# Tuning a minibinder against a bacterial decarboxylase

The surface this binder covers is a mostly helical patch on bacterial 2-oxo-4-hydroxy-4-carboxy-5-ureidoimidazoline decarboxylase. Leucine, isoleucine and alanine form a nonpolar strip, bordered by arginines, lysines and an aspartate. The binder, a 94-residue miniprotein, meets it mainly through its first two helices. All structures and binding effects here are computed, not measured.

Target sequence: MQHPMVSTLSIAKLNRMPKDDFIAAIAPVFEELDDPWIAERAWAAAPFRDIESLHRAMIAVIDRACKQDQLELLARQPDLEHRKGGLYFRRFSPEQQEAARSVNEGYKDKFGYPFLCFCKTSSATETLASMNRRLDNPSQLERITALAELSKITRERLDCLIEDQMPVVANAPAAVIQQQSIAAGR

Starting binder: MSEEEDLEQLEDYLEDLKLVIAVYSSGKIDEDTLGEIVKAMVYRIFASNENGEAKIEKIIPGLKGIKGSDEVARMFKRFVEIYKRDEEEDEEEE

Each variant is compared with the template, the best design so far, which is initially the starting binder. Target residues are labelled as such, and all others belong to the binder.

## E5V + E15Y + E94V

Here E5V + E15Y + E94V sharply lowers predicted binding. In the template's first helix, E5 rests against target R64 and E15 forms a salt bridge with target K67, while terminal E94 has no lasting partner. Removing acids near this basic border may be costly, but the variant has no reliable bound structure to confirm it.

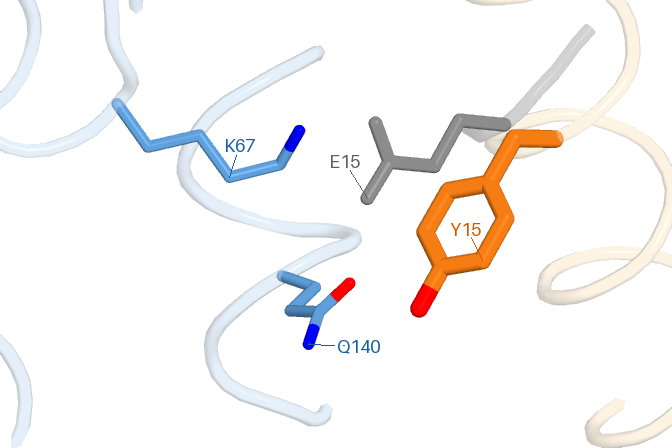
E15Y near target K67 and Q140, with the old side chain gray, the new one orange and target residues blue. Throughout, dashed lines are the polar contacts of just the one model drawn; some don't hold up in repeat predictions, and the text doesn't count them.

## T33H + R44I + S48R

The T33H + R44I + S48R variant's predicted affinity decreases greatly. Along helix 2 of the template, T33 grazes target N137, R44 pairs with target D63, and S48 hydrogen-bonds to that same aspartate. The variant cannot be placed with confidence, though lost polar bonds and crowding at position 48 are plausible causes.

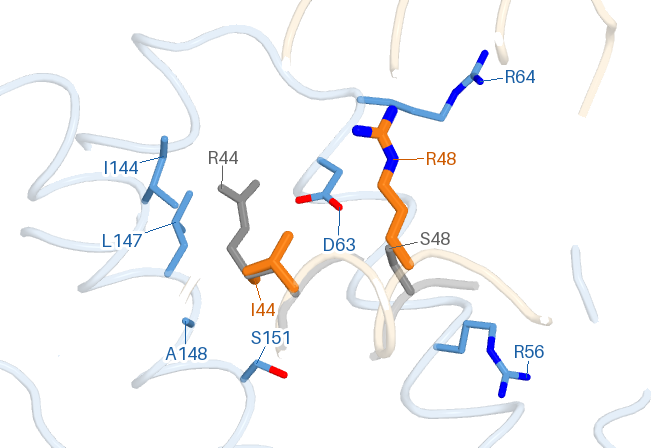
R44I and S48R with target D63, L147 and A148.

## M1L + D16T

The M1L + D16T variant, modelled in complex with the target, seems no different as a binder. At the N-terminus, L1 leans on target R64, which M1 only brushes. In helix 1, T16 keeps the contact with target I144 but gives up salt bridges to target K67 and R143, and E15 also loses its bridge. These charge pairs may be dispensable, or L1 may compensate. The template stays.

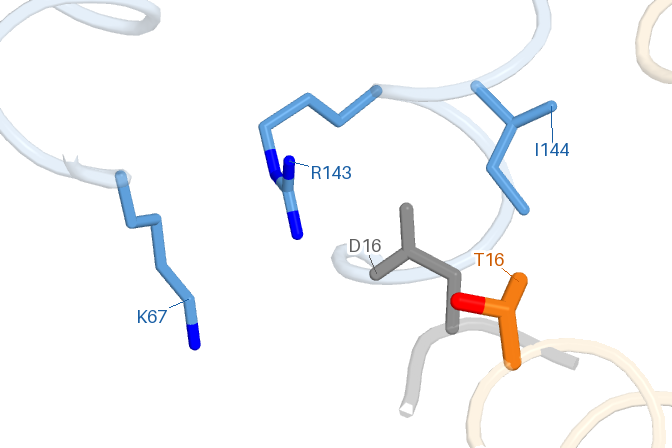
D16T with target K67, R143 and I144.

## E5K + Y43H

E5K + Y43H, when placed in the template, shifts predicted binding very unfavorably, leaving no dependable pose. Lysine brings positive charge to a position beside target R64. Histidine shrinks the helix 2 ring that lies across target A148, S151 and K152. Either could be responsible.

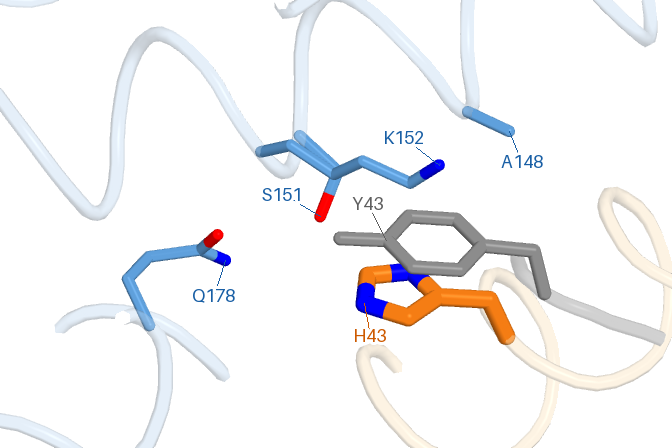
Y43H with target A148, S151 and K152.

## R44F + N49D + E50P

Here R44F + N49D + E50P raises predicted binding. R44 bridges to target D63 but sits near the like charge of target R143, whereas F44 packs against target I59, D63 and L147. In the following loop, position 49 still skims target R56, and P50 keeps its contact there while losing the glutamate's bridge to target R49.

Target D63 also gains a hydrogen bond from Q9 and a salt bridge from K55 in helix 3. A reasonable reading is that the ring covers nonpolar surface while other residues satisfy the aspartate. All three changes enter the template.

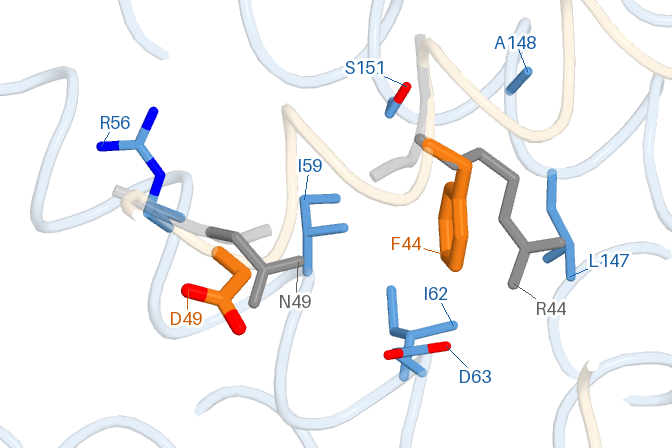
R44F and N49D with target R56, I59, D63 and L147.

## E93L + E94R

The E93L + E94R variant's computed affinity is maintained. Neither C-terminal position holds a steady contact before or after, which probably explains why such different chemistry is tolerated. Neither change is kept.

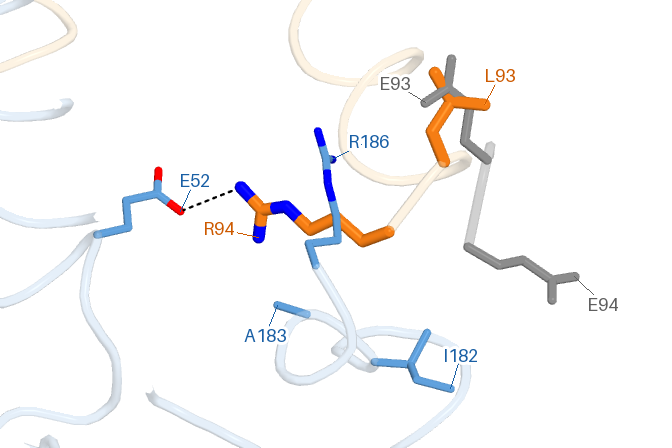
E93L and E94R with target E52, I182 and R186, the old binder overlaid on the new pose.

## Q9K + Y13F + T33V

Modelled with the target, Q9K + Y13F + T33V appears to be a much weaker binder. Q9 and Y13, both in helix 1, hydrogen-bond to target D63. K9 instead bonds to that residue's backbone and lies against positively charged target R64, while F13, lacking the hydroxyl, loses steady contact. Position 33 remains marginal at target N137. Disturbed bonding around target D63 is the likeliest explanation.

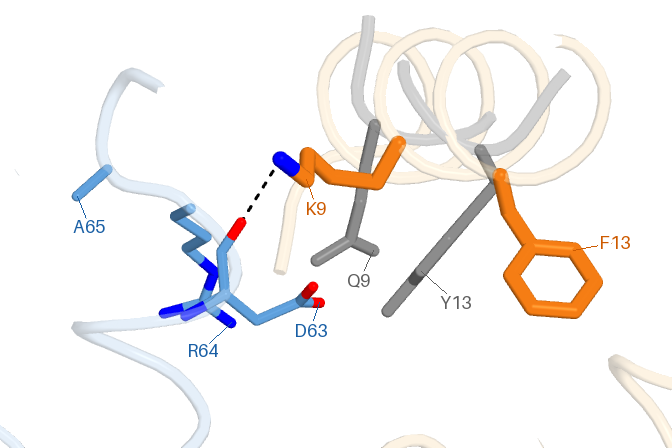
Q9K and Y13F with target D63, R64 and A65.

## F44R + A47L

Placed in the template, F44R + A47L shifts predicted binding unfavorably. Arginine regains its bridge to target D63, along with its closeness to target R143. In helix 2, L47 reaches target H55 and I59, where alanine makes little contact. However, K55 loses target D63 and A40 loses target T145, so the added packing apparently fails to cover the costs.

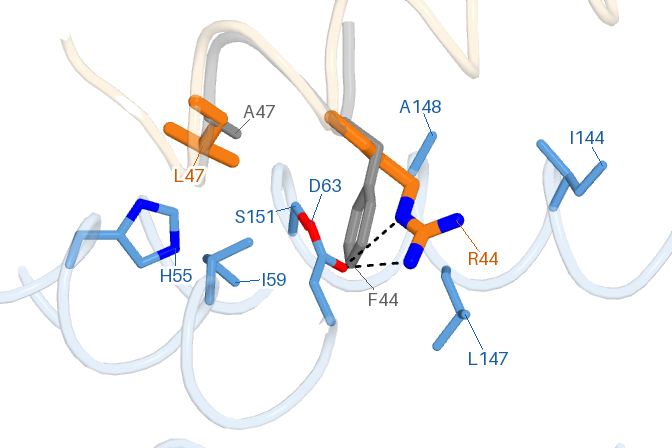
F44R and A47L with target H55, I59, D63 and L147.

## F44Y + K55L

Here F44Y + K55L severely lowers expected binding, and no convincing complex emerges. Tyrosine adds a hydroxyl to a ring seated against target I59 and L147, while leucine cannot replace K55's salt bridge to target D63. Their effects cannot be separated.

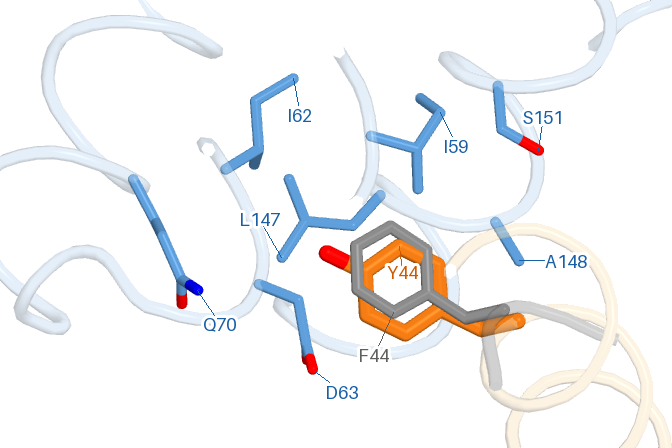
F44Y with target I59, D63 and L147.

## F44Y + F46S + A47Y

The F44Y + F46S + A47Y variant's predicted affinity falls steeply. Y44 retains target D63 and L147 but loses target I59. In the same helix, position 46 loses its backbone hydrogen bond to target R56, although Y47 bonds to target H55 and R56. K55's bridge disappears, and D49 approaches the like charge of target D63. Together these suggest that the end of helix 2 sits less comfortably.

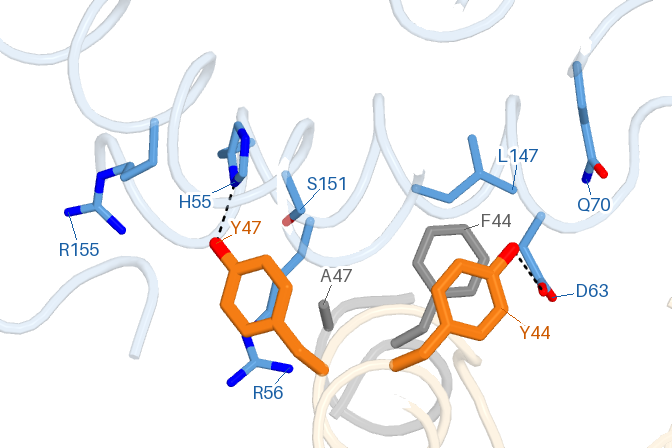
F44Y and A47Y with target H55, R56, D63 and L147.

## M41W + E93L

The M41W + E93L variant, modelled on the target, seems to bind about as well as the template. In helix 2, tryptophan touches target I144 as methionine does, and position 93 stays unengaged. New contacts elsewhere, including a bridge from D6 to target R64, bring no evident gain. The template is unchanged.

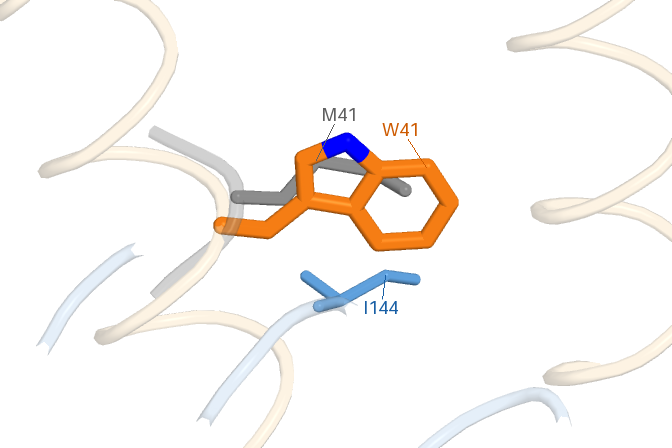
M41W with target I144.

## M1Q + F44N

M1Q + F44N, introduced into the template, moves predicted binding far downward and leaves the pose uncertain. M1 ordinarily rests on target R64. Small, polar asparagine is unlikely to cover target I59 and L147 as F44 does, making it the stronger suspect.

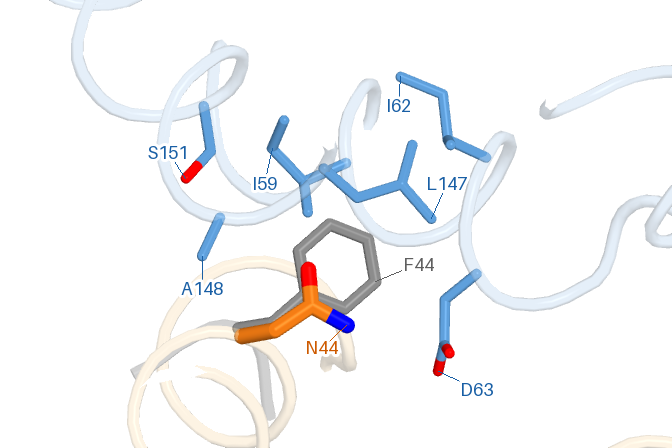
F44N with target I59, D63 and L147, the variant overlaid on the earlier design's pose.

## Q9N + V23H

Here Q9N + V23H raises computed binding. The shorter amide at position 9 keeps a hydrogen bond to target D63 and also engages its backbone. Further along helix 1, H23 lies against target P138 and L141, as valine does. Elsewhere, D6 pairs with target R64, Y13 settles against target D63, and F44 reaches target S151. A closer fit around the aspartate may explain the gain, though neither change is tested alone. Both join the template.

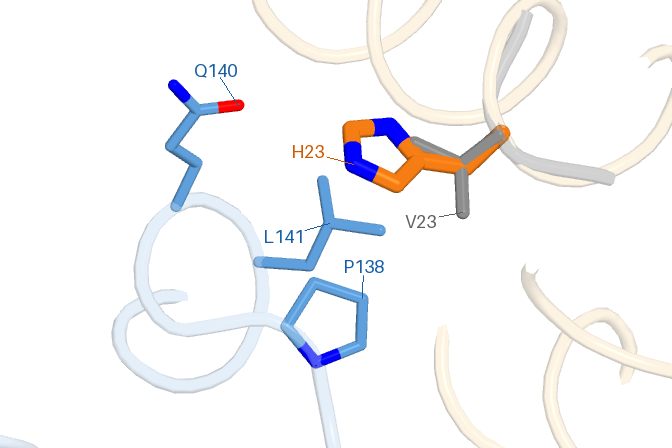
V23H with target P138, Q140 and L141.

## F44R + A47F + S48A

The F44R + A47F + S48A variant's expected affinity drops greatly. It removes the ring spanning target I59, D63, L147, A148 and S151, enlarges position 47, and deletes the serine hydroxyl beside target D63. Lost packing is a plausible cause, but there is no trustworthy structure to inspect.

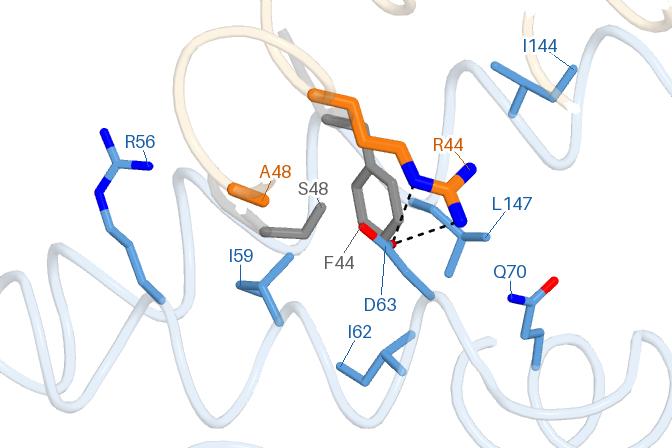
F44R and S48A with target I59, D63 and L147.

## M1Y + D6E + S48Y

As modelled, M1Y + D6E + S48Y is seemingly a far weaker binder, with no well-defined pose. In the template, M1 and D6 engage target R64, and S48 fits against target I59 and D63. Since D6E preserves charge, crowding by tyrosine at position 48 is a tempting but unproven explanation.

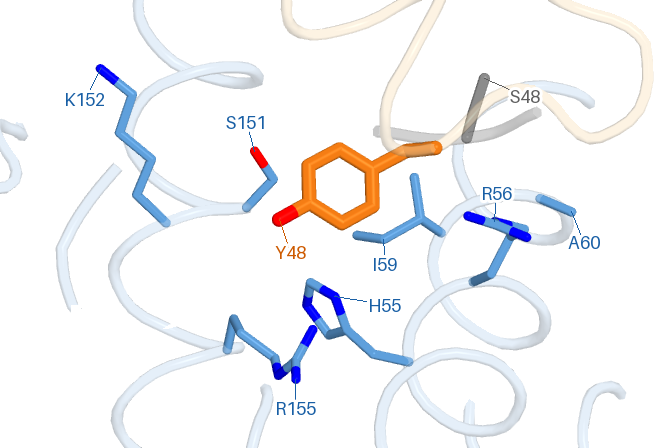
S48Y with target R56, I59 and A60.

## A47F + D90R

A47F + D90R, when placed in the template, shifts predicted binding unfavorably. A47 only grazes target R56, I59 and S151, while F47 leans on target H55. Meanwhile, P50 loses target R56 and E15 loses target K67. Position 90 in helix 4 has no steady contact either way, so the ring may be nudging the binder out of place, although the charge reversal could also matter.

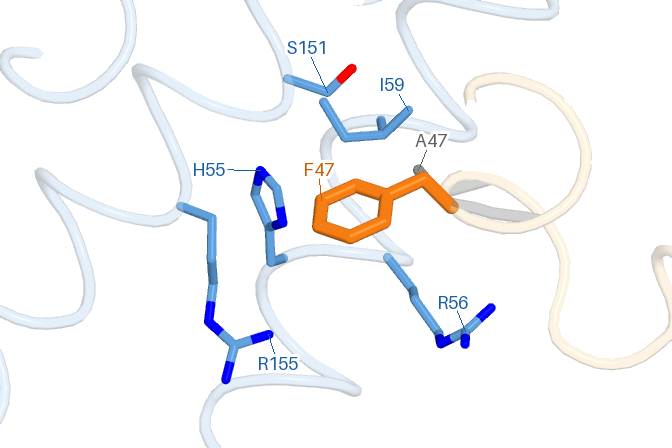
A47F with target H55, R56 and I59.

## The best design and what the target favors

The best design carries Q9N + V23H + R44F + N49D + E50P. It is predicted to bind better than the starting binder, with a confidently modelled interface.

Final binder: MSEEEDLENLEDYLEDLKLVIAHYSSGKIDEDTLGEIVKAMVYFIFASDPNGEAKIEKIIPGLKGIKGSDEVARMFKRFVEIYKRDEEEDEEEE

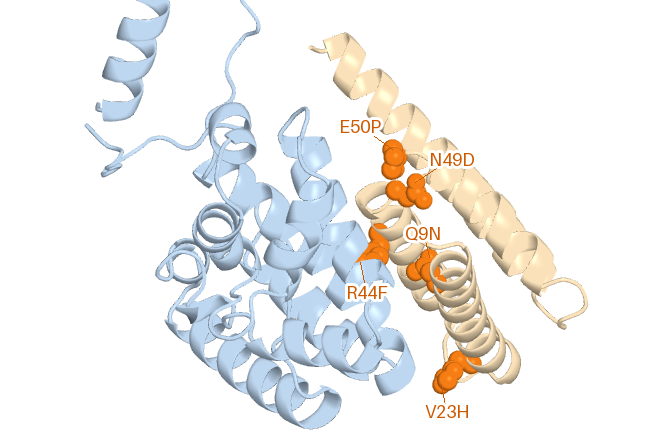
The whole final complex, with the target pale blue, the binder pale orange and side chains that differ from the start as orange spheres.

The predictions favor nonpolar cover for the target's hydrophobic strip. L19, V20, I37 and M41 gather over target L141 and I144, though of these only position 41 is varied, and it tolerates tryptophan. Phenylalanine is preferred at position 44, against target I59 and L147. Every variant replacing it fares worse, although always with other changes present.

They also favor polar partners around target D63: an amide at position 9, a tyrosine hydroxyl at 13 and a lysine at 55. Acids at positions 6, 15 and 16 complement the basic border, though some of their bridges appear expendable.

The predictions argue for keeping positions 47 and 48 small, since every variant with added bulk there loses ground. More tentatively, they favor keeping Y43 and avoiding positive charge near target R64. Changes at the C-terminal tip offer no predicted benefit.